Designing a minibinder against a FeoC domain protein

The binder covered a mostly helical surface, where aromatic and aliphatic side chains lay among positively charged ones. This surface belonged to the transcriptional regulator HTH-type FeoC domain-containing protein from Haematospirillum.

Target sequence: MNSLFAIRHCLQTYGPLSAADIAAHVNSTEEAVEPLIERWIAKGKARRITAPPPCGTRRGGCTTCPSVSVDLYEWV

Starting binder: GKKESSFKKELRDAMEDFRDAVDDAIEEKKKKHGLSKEEENALKKKAFKSMRSMFKRIKKSGPKTAKELNNIFERAFDELLAKIFNYNN

In silico complex, binder last:
Amino acid sequence: MNSLFAIRHCLQTYGPLSAADIAAHVNSTEEAVEPLIERWIAKGKARRITAPPPCGTRRGGCTTCPSVSVDLYEWV
Amino acid sequence: GKKESSFKKELRDAMEDFRDAVDDAIEEKKKKHGLSKEEENALKKKAFKSMRSMFKRIKKSGPKTAKELNNIFERAFDELLAKIFNYNN
Repeated sequence: MNSLFAIRHCLQTYGPLSAADIAAHVNSTEEAVEPLIERWIAKGKARRITAPPPCGTRRGGCTTCPSVSVDLYEWV
Repeated sequence: GKKESSFKKELRDAMEDFRDAVDDAIEEKKKKHGLSKEEENALKKKAFKSMRSMFKRIKKSGPKTAKELNNIFERAFDELLAKIFNYNN
């Protein structure tokens, strides 16, 4: 399950994506794709962007979002 | 034209990424199973021949979409990994 180049194309096409989004695009799991994404980052071809999560609750509006941010990945 | 220049840059970049991925795979096989210098050299030669053949095919067929390039590189890498993992057989 080496989707190294599928991940490359996915990032080039769709812009910033979470690991979950990338996994869905390549029909894989987050556990399988995360090491491959990290390989691209280590080579300077992709970068990690920390973005605030969406407000993490229901319709009732934004409650306190945790300090946890969602990592997005994009092709440089 | 400018399209051909952009395609050449993308192809070169993809070939560089492919070479790096192959080097990593060979190094991991060395770590896992050990390779003699002759086995390592044979593997590198096969990988180099595969890369050169792929480069010629892409240049011959002219500019390709990013999707088409991705498919070519993904298939070539999967095939090479199968050979690398089966080297001991």

Initially, binder Phe18 in helix 1 and Asn70, Phe73 and Phe77 in helix 3 gathered around target Phe5. Helix 1 also supplied salt bridges: Asp17 to target Arg8 and Lys45, Asp24 to target Lys43, and Glu28 to target Arg39.

All structures and binding changes here were computed from predicted interfaces, not measured. Every swap was made in the binder, on the best design so far, called the parent.

1. Swapping aspartate 17 to tyrosine and phenylalanine 73 to tyrosine was computed to be strongly unfavorable. Asp17 had paired with target Arg8 and Lys45 and rested against target Trp40, while Phe73 had touched target Phe5. The mutant could not be placed reliably. Losing the negative charge was a plausible cause, though neither swap was tested alone.

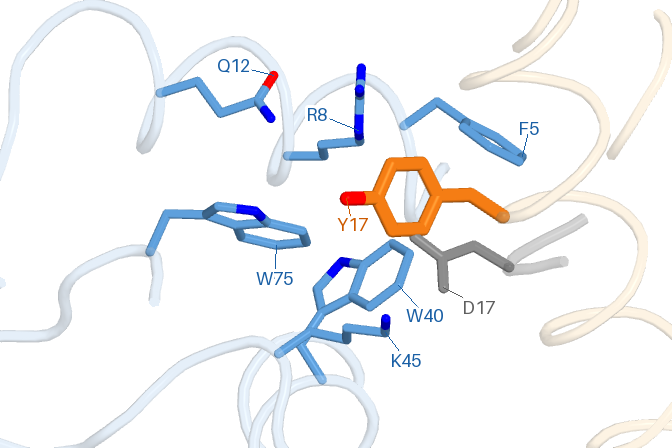
Aspartate 17 to tyrosine, with the old side chain gray, the new one orange, and target residues including Arg8, Trp40 and Lys45 blue. Here and below, any dashes link polar atoms that lie close in one sampled model; the text goes by what most predictions agree on, which may be fewer bonds.

2. With asparagine 70 to tyrosine and glutamate 74 to methionine, the mutant was expected to be a weaker binder. Asn70 had contacted target Phe5 and His9 and hydrogen-bonded to the backbone of target Ala6; Glu74 had only grazed the surface. No dependable pose emerged, but a bulky ring may have fitted poorly in place of the small amide.

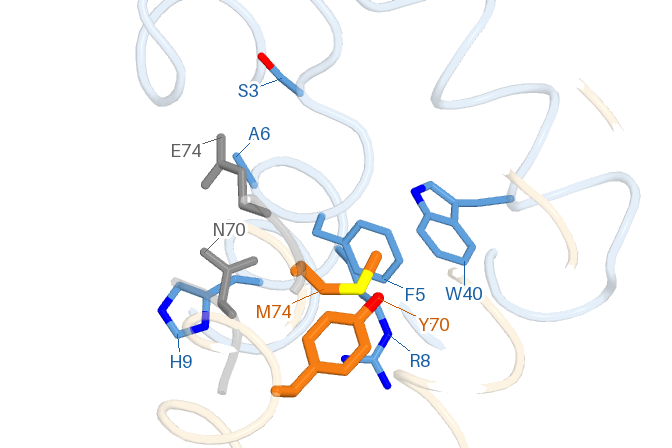
Asparagine 70 to tyrosine and glutamate 74 to methionine, overlaid on the parent's pose near target Phe5, Ala6 and His9.

3. Changing glutamate 10 to serine and glutamate 74 to asparagine was computed to be favorable. Ser10 made no lasting contact, whereas Asn74 lay against target Phe5 and His9 and hydrogen-bonded to target Arg8 and Gln12. Binder Asn70 gained those hydrogen-bond partners too, ceding its packing against target His9 to binder Asn71. A compact amide seemed to suit this polar rim, and both swaps were carried forward.

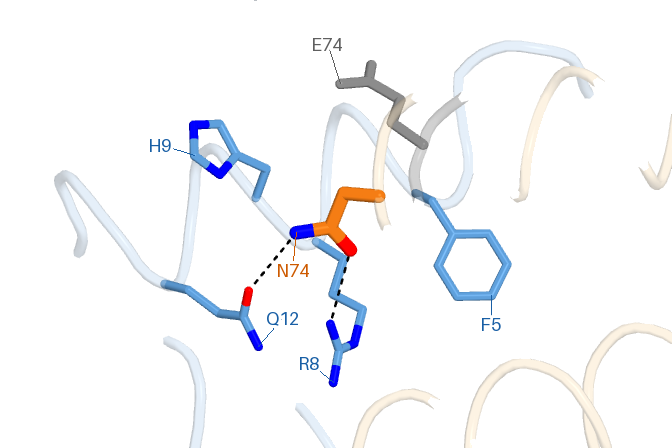
Glutamate 74 to asparagine near target Phe5, Arg8, His9 and Gln12, with the old binder overlaid on the new pose.

4. The mutant combining glutamate 16 to lysine, phenylalanine 18 to valine and glutamate 28 to alanine was expected to be a much weaker binder. It had no trustworthy pose. The swaps removed a ring touching target Phe5 and the salt bridge to target Arg39, and put positive charge near target Lys45; any of these could have mattered.

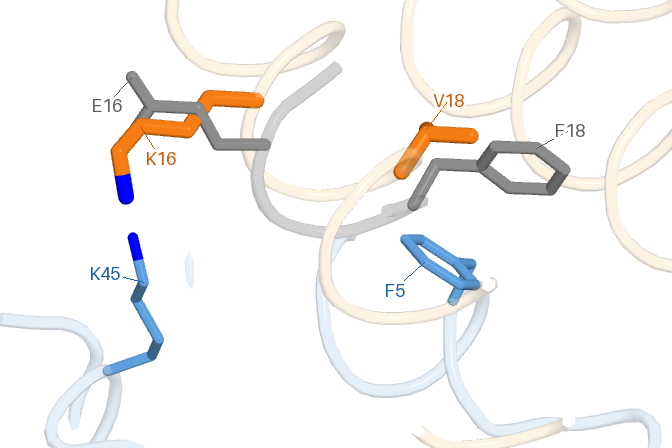
Phenylalanine 18 to valine and glutamate 16 to lysine, overlaid on the parent's pose beside target Phe5 and Lys45.

5. Together, glutamate 16 to phenylalanine and phenylalanine 77 to tyrosine were computed to be about neutral. Phe16 found no steady partner, while Tyr77 kept target Phe5 and added target Asn2 and Leu4. The binder shifted and lost hydrogen bonds to target Arg8 and Gln12, perhaps cancelling the gain. The parent was retained.

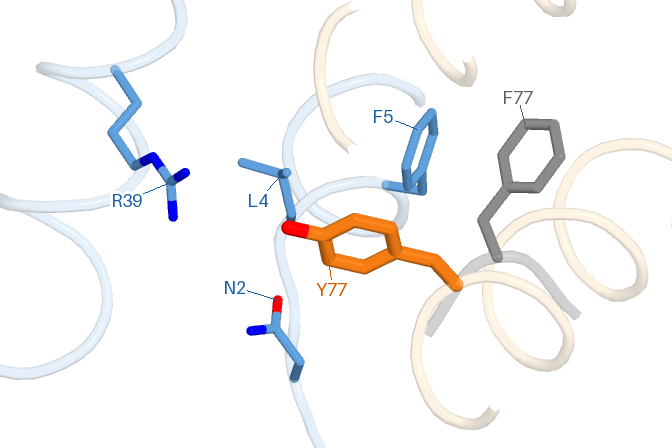
Phenylalanine 77 to tyrosine near target Asn2, Leu4 and Phe5, with the old binder overlaid on the new pose.

6. Swapping aspartate 17 to glutamate and asparagine 71 to aspartate was computed to be highly unfavorable. The first swap lengthened the acid bridging target Arg8 and Lys45; the second charged a side chain that had hydrogen-bonded to target His9. With no reliable pose, the cause remained unclear.

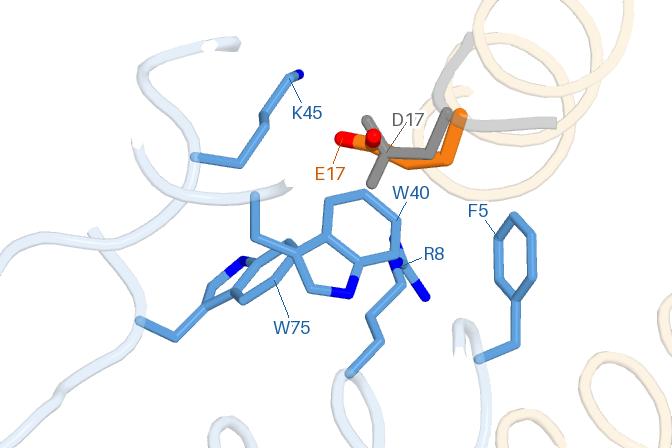
Aspartate 17 to glutamate, overlaid on the parent's pose near target Arg8, Trp40 and Lys45.

7. Aspartate 17 to valine, phenylalanine 18 to serine and aspartate 78 to glutamate gave a mutant expected to be a far weaker binder. It could not be positioned with confidence. Besides removing salt bridges and aromatic packing, the swaps lengthened Asp78, which had hydrogen-bonded to the target backbone at Leu4, Phe5 and Ala6.

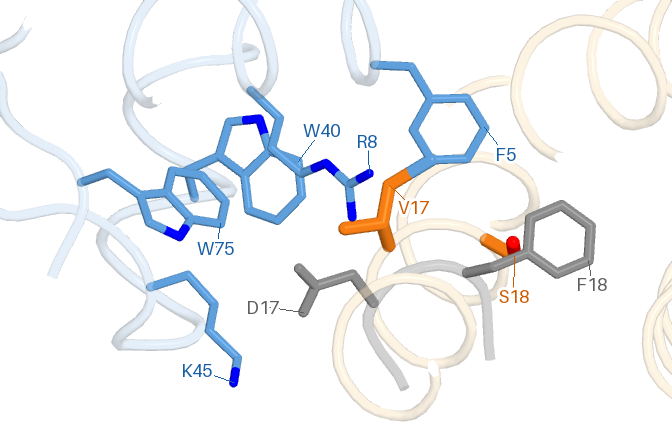
Aspartate 17 to valine and phenylalanine 18 to serine, with target Phe5, Arg8 and Lys45.

8. Pairing aspartate 17 to tyrosine with glutamate 28 to valine was computed to be very unfavorable. No credible pose was found. Both acids had formed salt bridges, suggesting that helix 1 needed negative charge opposite target Arg8, Arg39 and Lys45.

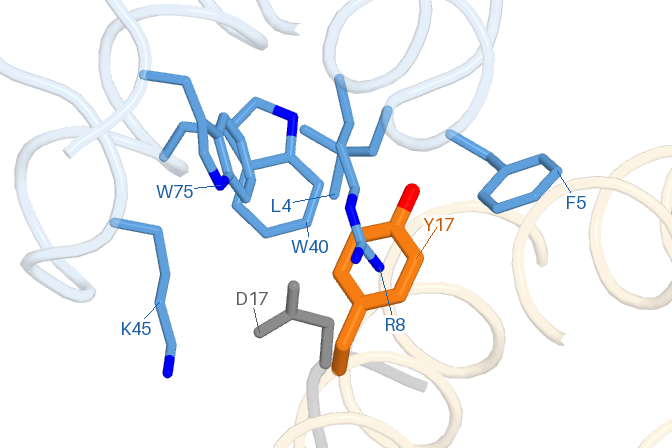
Aspartate 17 to tyrosine among target Arg8, Trp40 and Lys45.

9. After swaps of aspartate 17 to glutamine, asparagine 70 to aspartate and leucine 81 to methionine, a much weaker binder was expected. In the parent, Asn70 had hydrogen-bonded to target Arg8 and Gln12, and Leu81 had touched target Phe5. The new contacts were uncertain, but neutral Gln17 could not reproduce salt bridges.

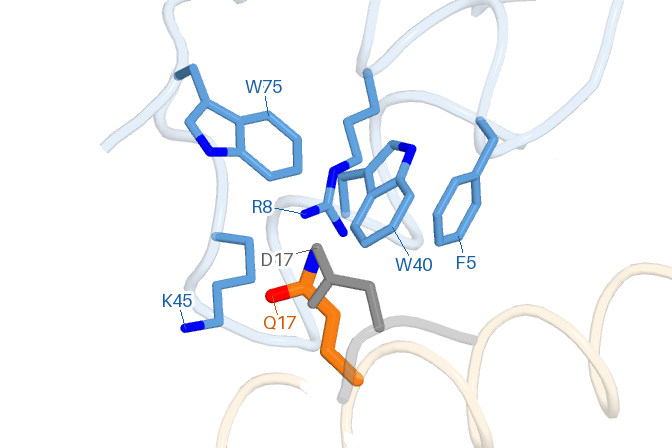
Aspartate 17 to glutamine beside target Arg8, Trp40 and Lys45.

10. The combination of aspartate 17 to asparagine, glutamate 28 to lysine and leucine 81 to tyrosine was computed to be strongly unfavorable. Its placement was unresolved. Asn17 kept the shape of aspartate without the charge, Lys28 may have repelled target Arg39, and Tyr81 added bulk near target Phe5.

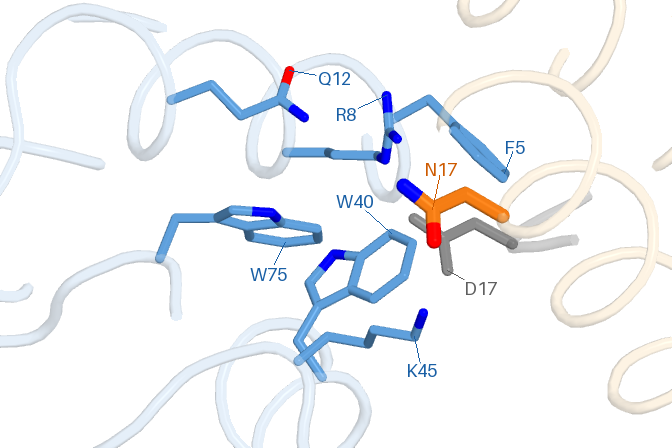
Aspartate 17 to asparagine, overlaid on the parent's pose near target Arg8, Trp40 and Lys45.

11. With alanine 25 to tyrosine, alanine 47 to leucine and aspartate 78 to asparagine, the mutant was expected to be a much stronger binder. Ala25 had lacked a steady partner, but Tyr25 hydrogen-bonded to target Asn2 and Arg39 and leaned on that arginine. Asn78 traded the aspartate's backbone hydrogen bonds for bonding to the backbone of target Asn2. The pose shifted, bringing binder Phe77 against target Leu4 and binder Leu81 against target Asn2, while binder Asn70 released target Arg8 and Gln12. Leu47, in helix 2, stayed off the interface. A closer fit around the target's N-terminus probably helped, and all three swaps entered the parent.

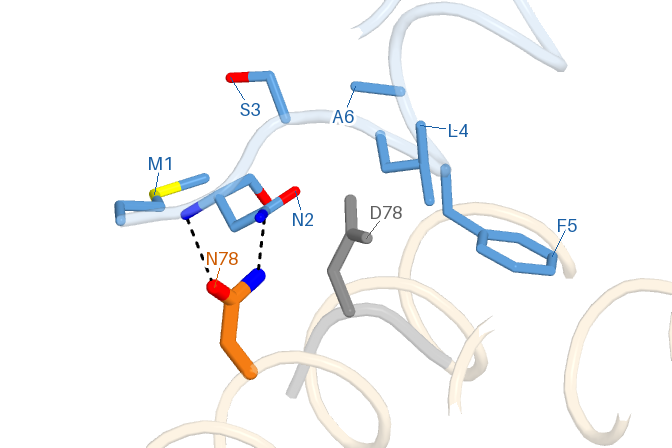
Aspartate 78 to asparagine beside target Met1 through Ala6.

12. Changing alanine 14 to leucine and alanine 21 to phenylalanine was computed to be unfavorable. Both helix 1 alanines had scarcely reached the target. Leu14 now met target Phe5 and Arg8, and Phe21 met target Leu4, Arg39, Trp40 and Lys43, while binder Asp17 lost its packing against target Arg8. The contacts alone did not explain the result.

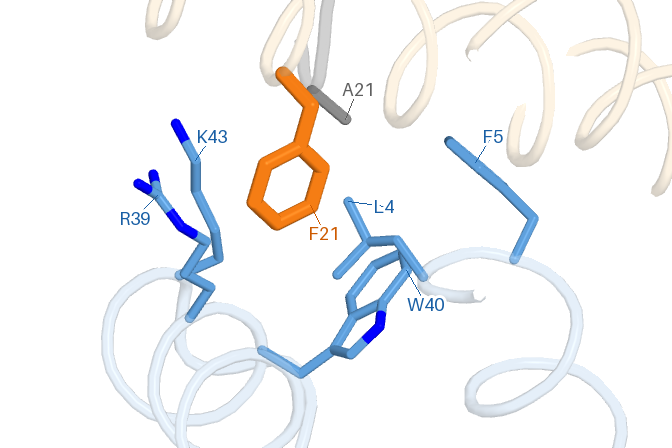
Alanine 21 to phenylalanine among target Leu4, Arg39, Trp40 and Lys43.

13. Changing alanine 21 to phenylalanine and phenylalanine 55 to arginine was computed to be favorable. Phe21 again reached target Leu4, Arg39, Trp40 and Lys43, and binder Asp17 lost the same packing; Arg55, in helix 2, made no lasting contact. The ring plausibly filled a space lined by hydrophobic groups and the carbon stems of basic residues. That cast suspicion on Leu14 in the previous mutant, although Arg55 may have contributed here. Both swaps were kept.

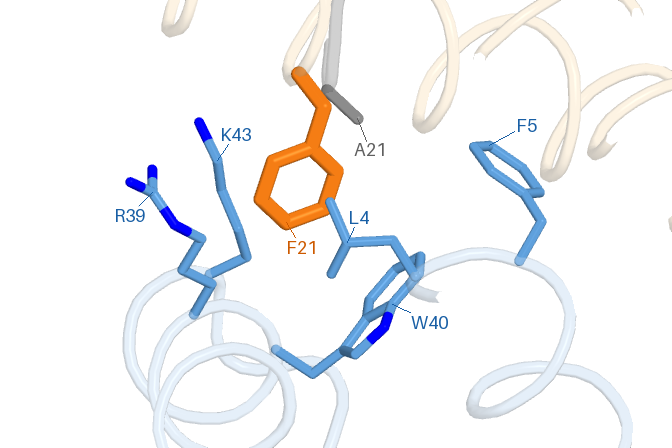
Alanine 21 to phenylalanine, with target Leu4, Phe5, Arg39, Trp40 and Lys43.

14. The mutant carrying aspartate 17 to glutamate and asparagine 70 to histidine was expected to be a far weaker binder. Asp17 had bridged target Arg8 and Lys45, and Asn70 had hydrogen-bonded to the backbone of target Phe5. Enlarging both may have disturbed their polar contacts, but there was no reliable pose to check.

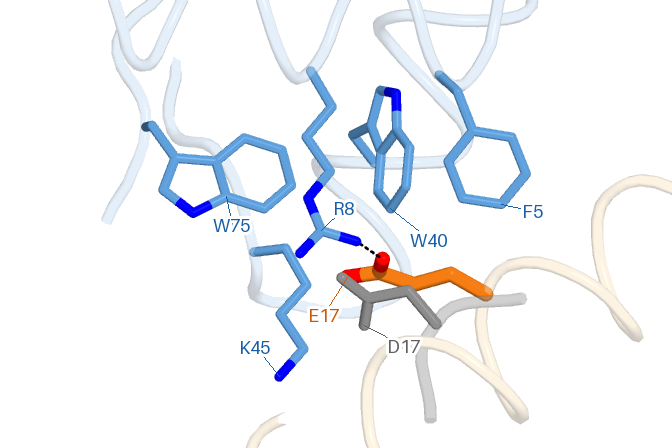
Aspartate 17 to glutamate near target Arg8, Trp40 and Lys45.

15. Swapping tyrosine 25 to histidine and phenylalanine 73 to leucine was computed to be highly unfavorable. Leu73 still touched target Phe5, but His25 lost the tyrosine's hold on target Asn2, Leu4 and Arg39, and binder Leu81 left target Asn2. Histidine was probably too short, and new contacts elsewhere did not compensate.

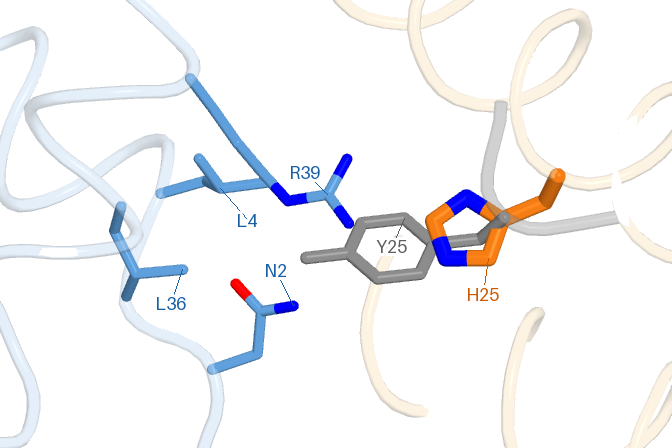
Tyrosine 25 to histidine, with target Asn2, Leu4, Leu36 and Arg39.

16. From alanine 14 to arginine, tyrosine 25 to phenylalanine and alanine 66 to leucine, a much weaker binder was expected. No convincing pose emerged. Phe25 lacked the hydroxyl for bonding to target Asn2 and Arg39, Arg14 may have repelled target Arg8, and Leu66 added bulk near target His9.

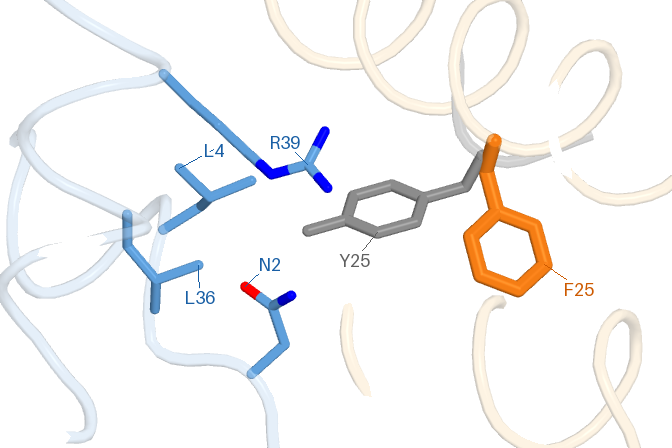
Tyrosine 25 to phenylalanine, overlaid on the parent's pose near target Asn2, Leu4 and Arg39.

17. Together, aspartate 17 to glutamate and alanine 42 to glutamate were computed to be unfavorable. Glu17 preserved the salt bridges and added packing against target Lys45 and Trp75, while Glu42 in helix 2 had no steady target partner. These contacts offered no explanation; the longer acid's flexibility or an effect within the binder might have been responsible.

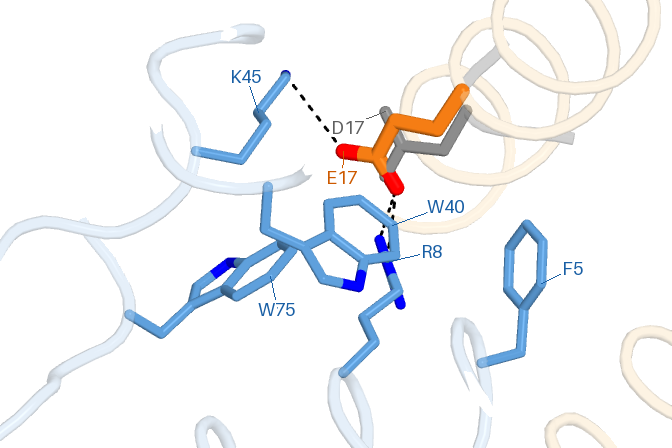
Aspartate 17 to glutamate among target Arg8, Trp40, Lys45 and Trp75.

18. With aspartate 13 to glutamate and asparagine 70 to histidine, the mutant was expected to be a weaker binder. Position 13 only brushed target Arg8, before and after. His70 kept contact with target His9 but lost the packing and backbone hydrogen bond at target Phe5, the likelier source of the penalty.

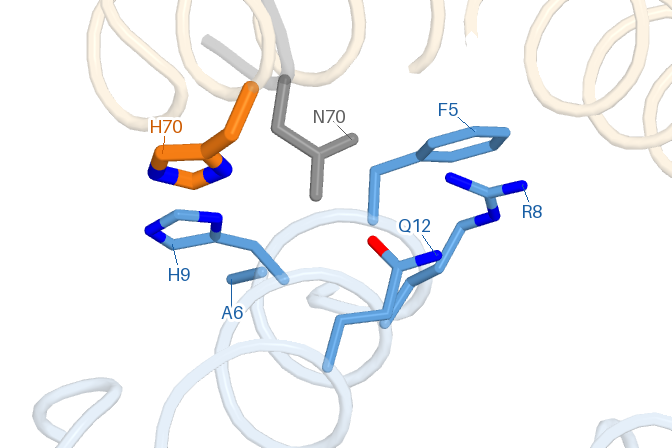
Asparagine 70 to histidine beside target Phe5, Ala6 and His9.

19. Swapping serine 10 to leucine and lysine 46 to isoleucine was computed to be unfavorable. Neither position steadily touched the target in parent or mutant, so the interface contacts left this result unexplained.

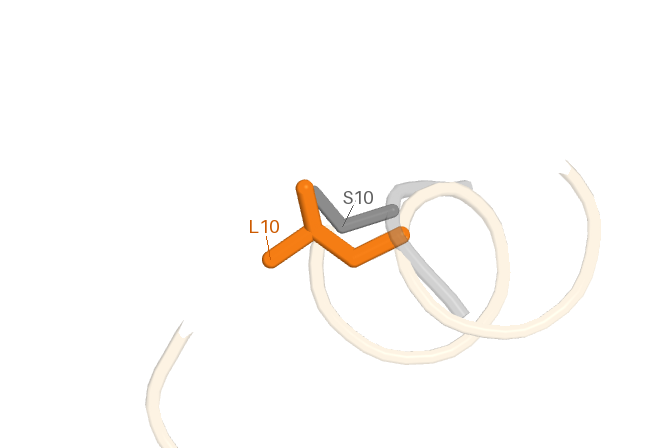
Serine 10 to leucine, with no target residue near enough to be drawn.

The best design was mutant 13, which also inherited the swaps of mutants 3 and 11. Its interface was predicted with confidence, and it was expected to be a much stronger binder than the starting design.

Final binder: GKKESSFKKSLRDAMEDFRDFVDDYIEEKKKKHGLSKEEENALKKKLFKSMRSMRKRIKKSGPKTAKELNNIFNRAFNELLAKIFNYNN

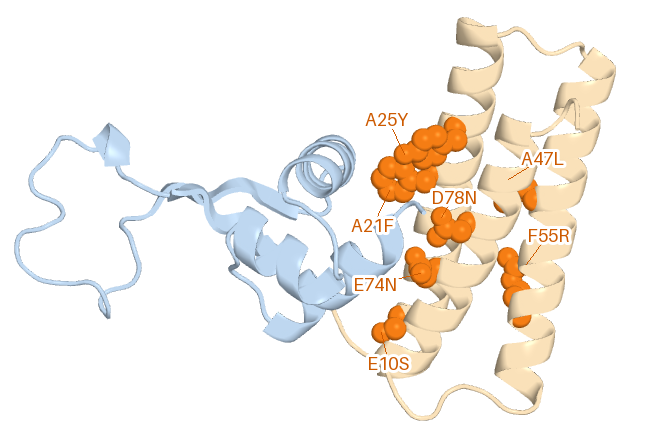
The final complex, with the target pale blue, the binder pale orange and side chains changed from the start as orange spheres.

Along binder helix 1, the predictions favored acids facing the target's basic residues: a short aspartate at 17 for target Arg8 and Lys45, with Asp24 and Glu28 retained opposite target Lys43 and Arg39. Among these acids they favored phenylalanine at 21, against target Leu4 and Trp40, and tyrosine at 25, whose hydroxyl could reach target Asn2 and Arg39. Binder Phe18, Phe73 and Phe77 supplied aromatic packing around target Phe5. In helix 3, the preferred designs carried small neutral amides at 70, 74 and 78, with Leu81 beside target Asn2.

The predictions argued against neutralizing or lengthening binder Asp17, removing the charge at 28, shrinking the rings at 18 or 25, and putting bulky side chains at 14 or 70. Because every mutant combined swaps, each of these preferences remained an inference.